Interviewer: The target is rubrerythrin from an Oscillospiraceae bacterium: MTDNEMKAFIGFQQGELDAVEMYKKLAQLTKSDKLREAFLDAAKDEGRHAAILYKFTGTQLTPDSKLANIIEKAYKVAPKRILLQGVALGEQFGGNGYRPYIADYPELESIMFDEYKHRDIMRKLSKEK

The starting minibinder is: DDEDIEAVLSLSGFSAAELESPEGRELRAAIIEDLREFNPDDDFEFTENDVNIVLVIVLAWRQ

The predicted pose of the binder on its target:
Amino acid sequence: MTDNEMKAFIGFQQGELDAVEMYKKLAQLTKSDKLREAFLDAAKDEGRHAAILYKFTGTQLTPDSKLANIIEKAYKVAPKRILLQGVALGEQFGGNGYRPYIADYPELESIMFDEYKHRDIMRKLSKEK
Amino acid sequence: DDEDIEAVLSLSGFSAAELESPEGRELRAAIIEDLREFNPDDDFEFTENDVNIVLVIVLAWRQ
């Protein structure tokens, strides 16, 4: 693993940890049982992704609350459709970030596809009542 | 609404200069295109403030 790859994977690990906190915050805020279940399922996946990345980085990181705080404020002022499509785009950009590393690190492919799954779930939920 | 949007932007910690930089503008354009793609058969309209909220979320996630 090169120094540039290590730096990138530490960034991925931090992003996954922050996503756990974001989805847990969304689960706390929503009054919809369906949305809450989806957010908690996504949080579980992001936590598993962080553990996979820890195997490569050996680096202990602490979740940064900045993303979750932004989401909490945005929840109060944005339409659900905009908020969840913003989350879906975050997942899409996250998934795209893994793509250059899949050939050398095939274990990351399942993470990339989970990010796209979360994108599709959040996009679908954004359009429901 | 505008005051509430400004509160979200303030919490982001991103300056107006960062959001209006070449990188910020490029990401904004990509977000607009992708939002349209997410809503292809819909009369869904979104405002500049909606795009700004999405931009802040994406930037905070990419730290």
């Amino acid at each position: 693993m090169t120094d540039n790859e290590m730096k990138a994977f530490i960034g991925f690990q931090q992003g996954e940890l922050d996503a756990v906190e974001m989805y847990k915050k969304l689960a706390q805020l929503t009054k919809s049982d369906k949305l809450r279940e989806a957010f908690l399922d996504a949080a579980k996946d992001e936590g598993r992704h962080a553990a996979i990345l820890y195997k490569f980085t050996g680096t202990q990181l602490t979740p940064d609350s900045k993303l979750a705080n932004i989401i909490e404020k945005a929840y109060k002022v944005a339409p659900k459709r905009i908020l969840l499509q913003g989350v879906a785009l975050g997942e899409q950009f996250g998934g795209n970030g893994y793509r250059p590393y899949i050939a050398d690190y095939p274990e990351l492919e399942s993470i990339m596809f989970d990010e796209y799954k979360h994108r599709d779930i959040m996009r679908k939920l954004s359009k429901e009542k | 609404d505008d005051e509430d949007i400004e509160a979200v932007l303030s919490l982001s910690g991103f300056s107006a200069a960062e959001l209006e930089s070449p990188e910020g503008r490029e990401l904004r354009a990509a977000i607009i295109e992708d939002l349209r793609e997410f809503n292809p058969d819909d009369d869904f309209e979104f405002t500049e403030n909606d795009v700004n909220i999405v931009l802040v979320i994406v930037l905070a996630w990419r730290q």

Designer: All structures here, and all judgments of whether binding rises, falls or holds, are computed rather than measured.

Interviewer: How would binding shift if the binder took on Asp4Leu/Leu27Val/Phe44Asp?

Designer: It would likely weaken. Leu4 keeps the contact with target Val77, but the shorter Val27 hardly reaches target Phe93, and Asp44 gives up the phenyl ring's contacts with target Arg81 and Ile82. Binder Trp61 also loses its hydrogen bond to the backbone of target Gly15. The starting design remains the reference.

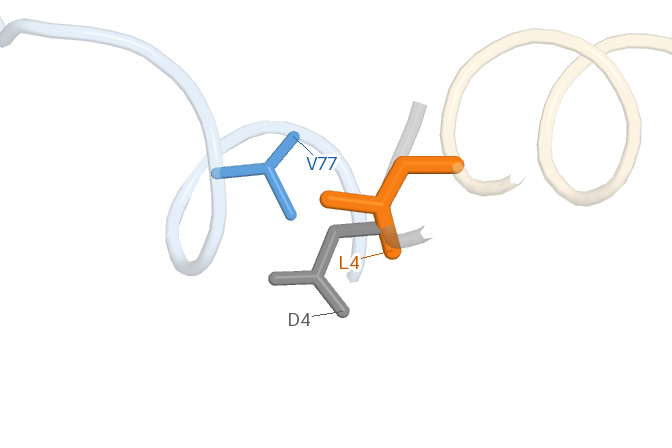
Asp4Leu beside target Val77, with the old side chain gray, the new one orange and target residues blue. Throughout, dashed lines are the polar contacts of just the one model drawn; only those that persist from model to model count as bonds in the text.

Interviewer: Does Ala7Gln/Val54Ala/Gln63Met strengthen binding?

Designer: No, predicted binding gets weaker. Binder positions 7 and 63 only graze the target before and drift clear afterward. Val54, in the binder's fourth helix, rests against target Gly86, which alanine scarcely reaches. Glycine has no side chain, so the binder probably has to supply the bulk there. Binder Trp61 again loses target Gly15.

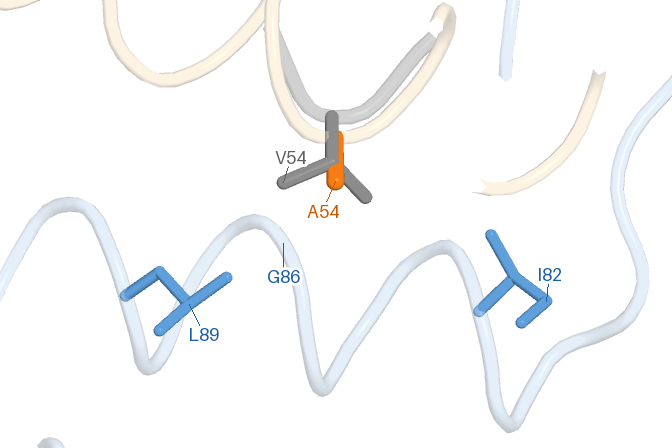
Val54Ala with target Ile82, Gly86 and Leu89.

Interviewer: Should I expect Ser12Asn/Asp50Ser/Val56Gly to boost binding?

Designer: No, expect a decline. Asn12 loses the backbone hydrogen bond that serine makes with target Lys66, while Ser50 still meets target Ile82. Gly56 leaves target Ile70 nearly uncovered and may also loosen the fourth helix, since glycine favors flexibility.

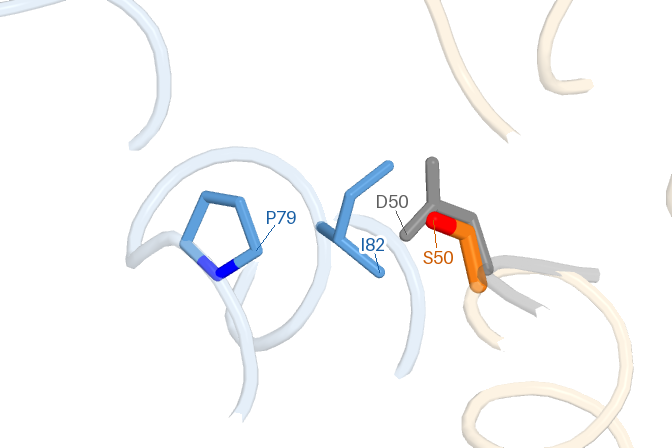
Asp50Ser with target Pro79 and Ile82.

Interviewer: Will the target be bound less tightly after Ala7Leu/Leu35Met/Asp50Pro?

Designer: Yes, far less tightly in the prediction. Leu7 finds no lasting partner, and Met35 trades leucine's contact with target Leu89 for a glancing one with target Ile82. Pro50 still touches that isoleucine, but proline lacks a backbone hydrogen-bond donor and could distort the fourth helix.

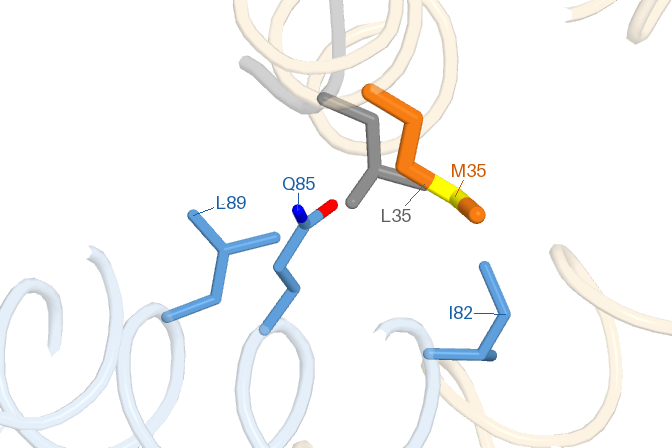
Leu35Met with target Ile82, Gln85 and Leu89.

Interviewer: Is Phe38Tyr/Asp42Trp/Trp61Leu a poorer binder than the reference?

Designer: Yes, it is predicted to be much poorer. Binder Trp61 lies among target Gly15, Ala19, Met22, Leu67, Val87, Gly90 and Glu91, hydrogen-bonding to the Gly15 backbone. Leucine retains only Met22, Leu67 and Gly90, probably underfilling the pocket. Tyr38 gains a hydrogen bond to target Arg123 but leaves target Gln85, Ala88, Leu89 and Arg119. Trp42 adds loop contacts with target Arg81 and Ile82, apparently without compensating.

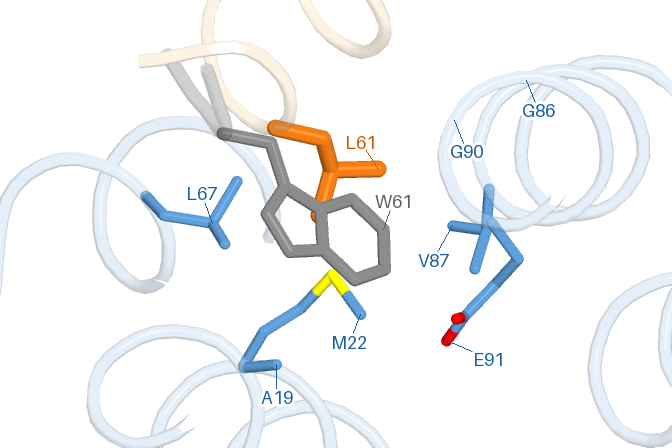
Trp61Leu among target residues including Ala19, Met22, Leu67 and Gly90.

Interviewer: Tell me whether binding rises after Phe14Lys/Asp42Phe/Trp61Tyr.

Designer: No, computed binding falls sharply. Lys14 drops the loop's contact with target Lys66, and position 42 stays off the target. Tyr61 hydrogen-bonds to target Glu91 but misses target Gly15, Ala19 and Val87. Neither replacement of Trp61 comes alone, but together they suggest that this pocket needs tryptophan's broad double ring.

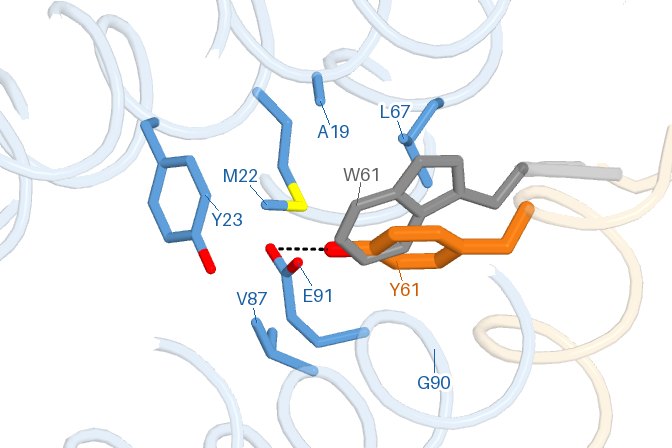
Trp61Tyr among target residues including Met22, Leu67, Gly90 and Glu91.

Interviewer: How would binding shift with Asp4Arg/Val58Thr/Ala60Trp?

Designer: It would likely weaken a great deal. Arg4 still meets target Val77, Thr58 stays against target Leu89 and Phe93, and Trp60 extends from target Leu67 to Lys66 and Ile70. Those contacts don't explain the drop. Threonine's hydroxyl may be poorly suited to that greasy patch, or tryptophan may be too bulky.

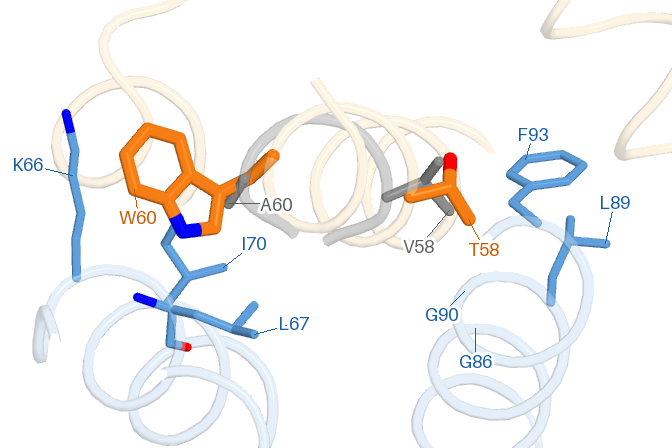
Val58Thr and Ala60Trp with target residues including Lys66, Leu67, Ile70, Leu89 and Phe93.

Interviewer: Does Leu27Phe/Leu35Phe/Ala60Leu strengthen binding?

Designer: No, modelled binding stays about the same. Phe27 keeps target Phe93, Phe35 moves from target Leu89 to Ile82, and Leu60 adds target Lys66 and Ile70 to alanine's contact with Leu67. Losses elsewhere, including binder Ile31 parting from target Phe93, may offset the gains. The reference is unchanged.

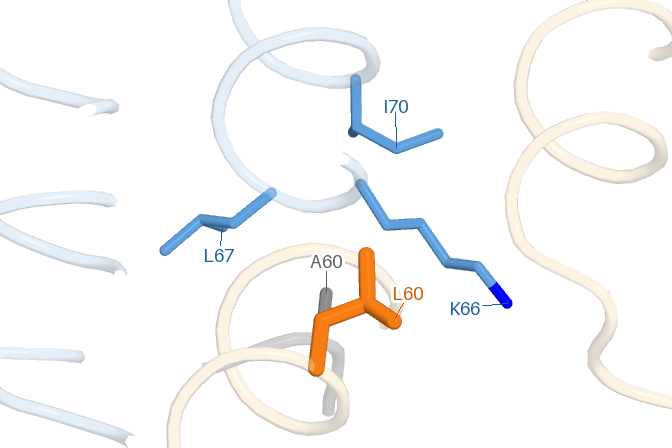
Ala60Leu with target Lys66, Leu67 and Ile70.

Interviewer: Should I expect a boost from Asp4Lys/Phe14Gly/Val56Leu?

Designer: No, expect essentially no change. Lys4 leaves target Val77, Gly14 leaves target Lys66, and Leu56 only brushes target Ile70. Binder Ser12 loses its hydrogen bond to target Lys66, while binder Glu18 forms a salt bridge with that lysine. Either the bridge compensates or the lost contacts matter little.

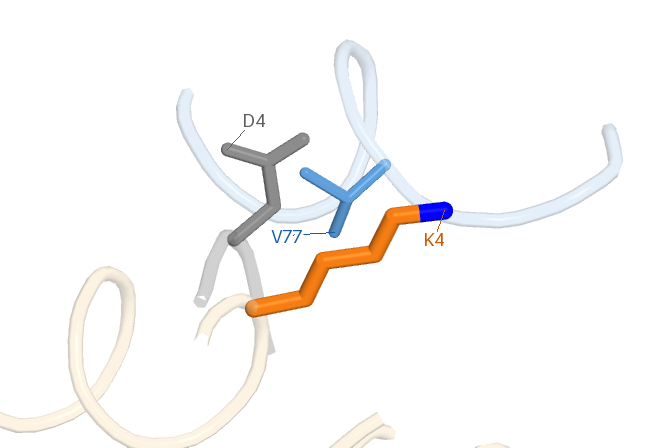
Asp4Lys near target Val77.

Interviewer: Will the target be bound less tightly after Phe38Gln/Ala60Val/Arg62His?

Designer: No, more tightly by prediction, and this variant becomes the reference. Gln38 gives up much of phenylalanine's contact area, but stays against target Arg123 and adds a side-chain hydrogen bond to target Lys127, a sensible fit for a charged edge. Val60 covers target Lys66, Leu67 and Ile70 compactly. Where Arg62 has no regular partner, His62 lies against target Gly90 and Phe93 and hydrogen-bonds to the Gly90 backbone. Binder Asp34 also gains a salt bridge with target Arg123, though several weaker variants have that too. The credit can't be divided among the replacements.

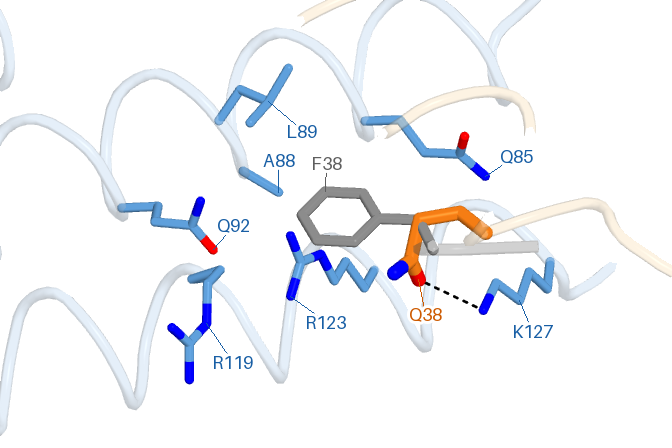
Phe38Gln with target residues including Gln85, Leu89, Arg123 and Lys127.

Interviewer: Is Gln38Phe/Asn39Leu/Phe44Tyr a poorer binder than this new reference?

Designer: Yes, a poorer one, as modelled. Phe38 keeps target Arg123 but loses the hydrogen bonds to target Lys127. In the following loop, Leu39 swaps asparagine's hydrogen bonds with target Arg81 and Gln85 for nonpolar contact with Arg81 and Ile82. Tyr44 adds target Pro79. My inference is that polar partners serve this edge better than extra hydrophobic surface.

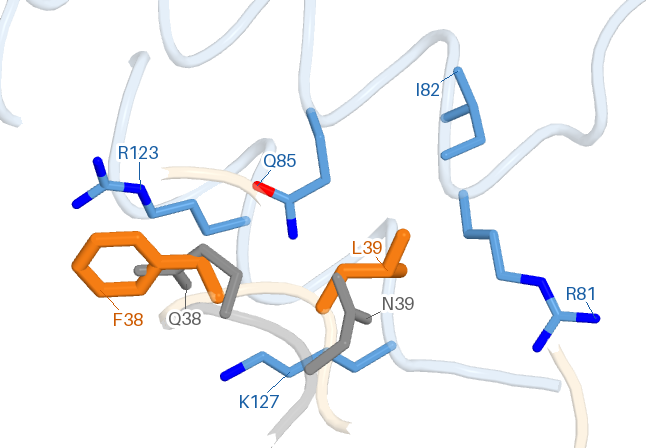
Gln38Phe and Asn39Leu with target Arg81, Ile82, Gln85, Arg123 and Lys127.

Interviewer: Tell me whether binding rises after Phe44Val/Asp50Glu/Val58Ile.

Designer: No, the prediction stays flat, so nothing carries forward. Val44 loses target Ile82 and only skims target Arg81. The longer Glu50 reaches target Pro79 as well as Ile82, and Ile58 spans target Leu89 and Phe93, where valine in this reference meets only Phe93. Gains and losses may cancel.

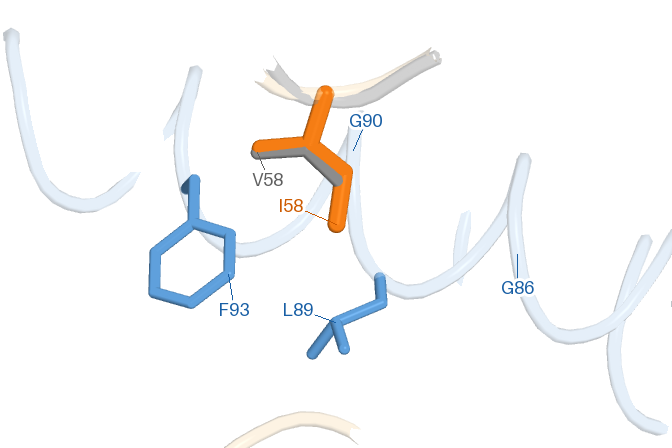
Val58Ile with target Gly86, Leu89, Gly90 and Phe93.

Interviewer: How would binding shift with Leu27Ile/Val56Ile/Val58Ile?

Designer: It would probably strengthen, and this becomes the reference. Ile27 keeps target Phe93, Ile56 keeps target Ile70, and Ile58 again adds target Leu89. Binder Asp4 also gains a salt bridge with target Lys73. Isoleucine's extra carbon over valine plausibly gives a snugger hydrophobic fit, but Val58Ile also appears in the previous, level variant, so it can't take sole credit.

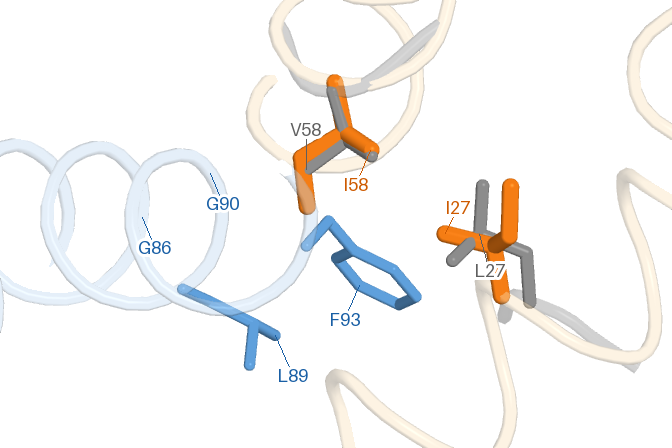
Val58Ile and Leu27Ile with target Gly86, Leu89, Gly90 and Phe93.

Interviewer: Does Pro40Gly/Phe46Val/His62Phe strengthen binding?

Designer: No, predicted binding is about the same. In the binder's loop, position 40 stays clear of the target and position 46 still only grazes target Ile82. Phe62 loses histidine's hydrogen bond but covers target Gly90, Phe93 and Gly94. Either flat ring seems to suit this glycine-rich surface. The reference stands.

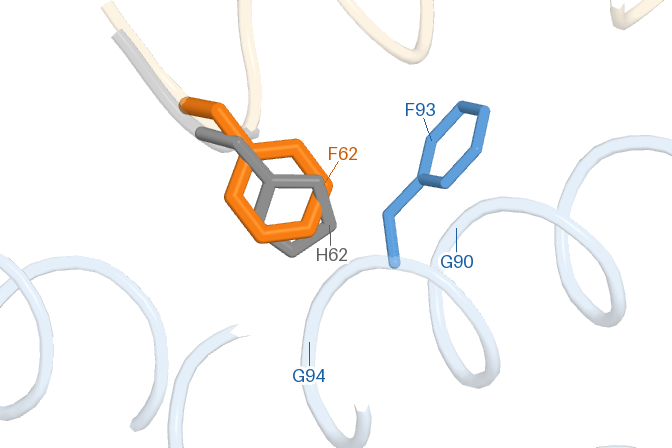
His62Phe with target Gly90, Phe93 and Gly94.

Interviewer: Should I expect Leu11Ile/Phe44Lys/Gln63Ser to boost binding?

Designer: No, expect it to hold roughly level. Ile11, in the first helix, keeps target Ile70 and adds target Asn69. Ser63 loses a faint contact with target Lys66, and Lys44 abandons target Arg81 and Ile82. Losing the ring at 44 is tolerated again, so that loss by itself is a doubtful explanation for the first variant's decline.

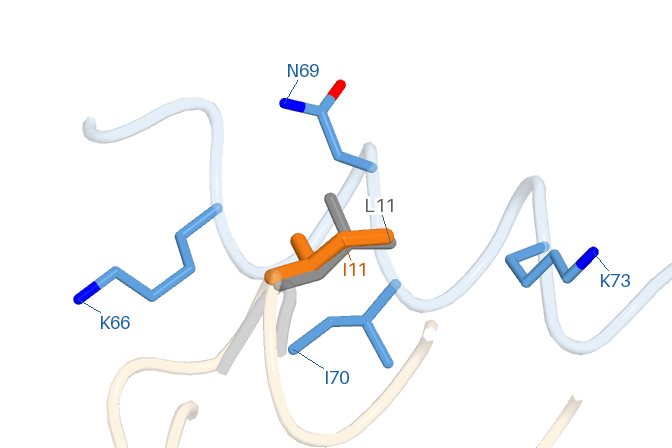
Leu11Ile with target Lys66, Asn69, Ile70 and Lys73.

Interviewer: Will the target be bound less tightly after Ala16Arg/Ala30Ile/Ile31Val?

Designer: No, about equally tightly in the model. Position 16 stays off the target. In the third helix, Ile30 settles onto target Leu89 and Phe93, which alanine hardly reaches, and the smaller Val31 keeps Leu89. Shifting bulk between these neighbors brings no evident benefit.

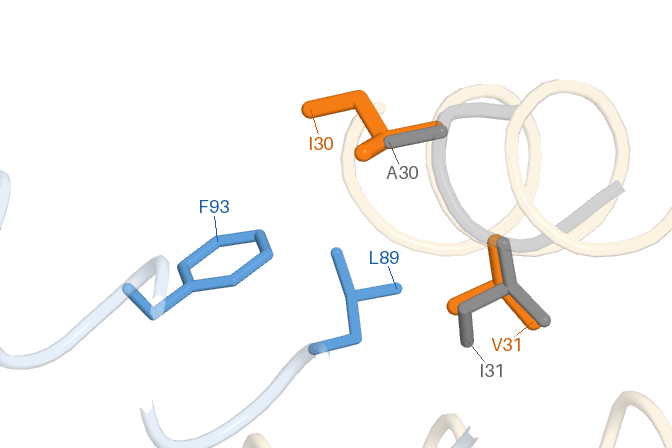
Ala30Ile and Ile31Val with target Leu89 and Phe93.

Interviewer: Is Leu35Asn/Phe44Trp/Ile57Trp a poorer binder than the reference?

Designer: Yes, far poorer by prediction. Asn35 loses target Ile82 and nearly loses target Gln85, while Trp44 keeps phenylalanine's partners. Trp57 spreads from target Ile71 to Met22, Leu67, Leu83, Gly86 and Val87. Meanwhile binder Trp61 loses target Val87 and binder Ile56 loses target Ile70, which suggests that the new ring crowds its neighbors.

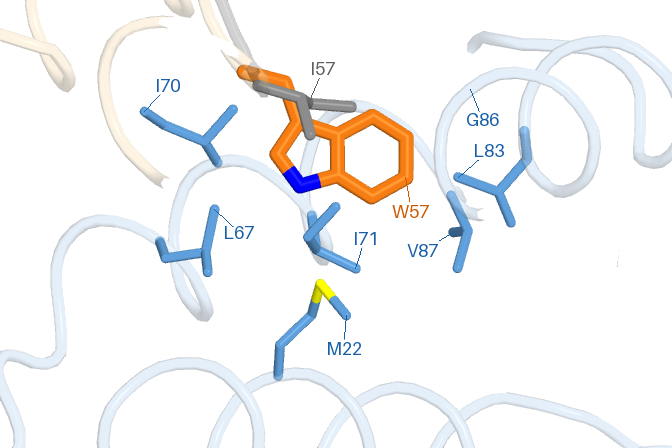
Ile57Trp among target residues including Met22, Leu67, Ile71 and Val87.

Interviewer: Tell me whether binding rises after Asp4Tyr/Ser12Trp/Gln38Tyr.

Designer: No, computed binding falls. Tyr4 loses both the salt bridge with target Lys73 and the contact with target Val77. Trp12 exchanges the hydrogen bond with target Lys66 for contact with target Ile70, Lys73 and Ala74, possibly displacing binder Leu11, which leaves Ile70. Tyr38 hydrogen-bonds to target Arg123 but holds target Lys127 only through a backbone hydrogen bond.

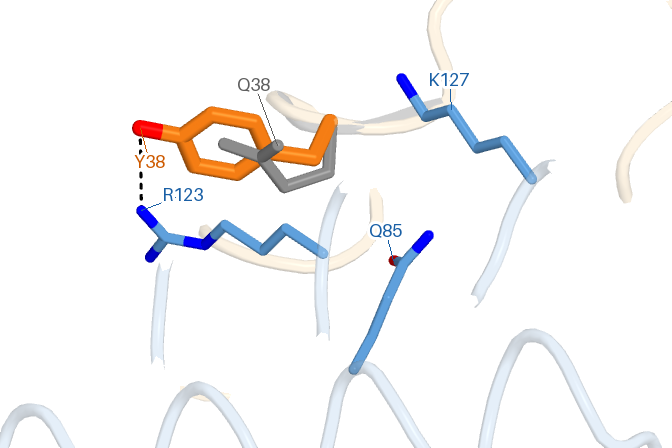
Gln38Tyr with target Gln85, Arg123 and Lys127.

Interviewer: How would binding shift with Leu11Ile/Val54Gly/Ile56Arg?

Designer: It would likely weaken. Ile11 adds target Asn69 and Lys73, and is tolerated in an earlier variant, so suspicion falls on the others. Gly54 loses target Gly86, echoing the decline with alanine there. Arg56 puts a charge beside hydrophobic target Ile70 and makes little contact with it.

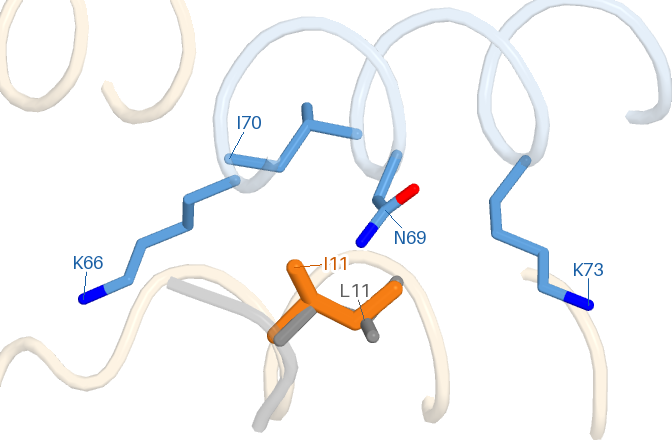
Leu11Ile beside target Lys66, Asn69, Ile70 and Lys73.

Interviewer: Which design comes out best overall?

Designer: The one carrying Leu27Ile/Phe38Gln/Val56Ile/Val58Ile/Ala60Val/Arg62His. It is predicted to bind better than the start, with a confidently modelled interface: DDEDIEAVLSLSGFSAAELESPEGREIRAAIIEDLREQNPDDDFEFTENDVNIVLIIILVWHQ

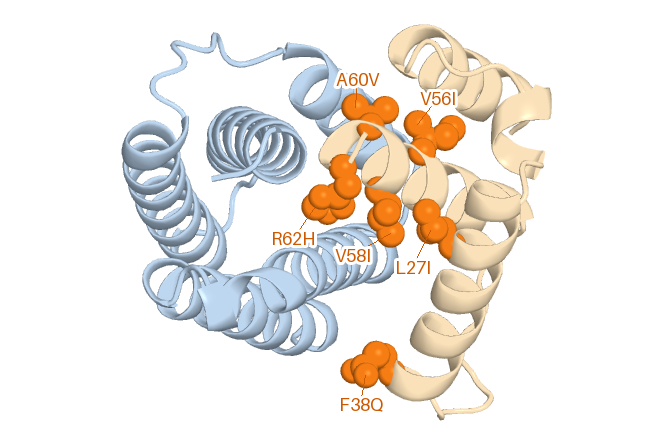
The final complex, with the target pale blue, the binder pale orange and side chains that differ from the start as orange spheres.

Interviewer: What does this target want from a binder?

Designer: The predictions favor an interface built around the binder's fourth helix. Trp61 fills the pocket between target Gly15, Met22, Leu67 and Gly90. Around it go medium-sized hydrophobic side chains: Val54 over target Gly86, Ile56 and Ile57 against target Ile70 and Ile71, Ile58 against target Leu89 and Phe93, and Val60 against target Leu67. Histidine or phenylalanine at 62 lies beside target Phe93, and the third helix adds hydrophobic support from positions 27, 31 and 35.

At the edges they favor polar partners: binder Gln38 for target Lys127, Asn39 for target Arg81 and Gln85, and Asp34 for target Arg123. Binder positions 14 and 44 appear more forgiving.

They disfavor shrinking binder positions 54 or 61, tryptophan at 57 or 60, proline at 50, glycine at 56, and polar or charged side chains at 35, 56 or 58. Each warning is an inference from replacements made in groups, and whether any of these designs really binds is unknown.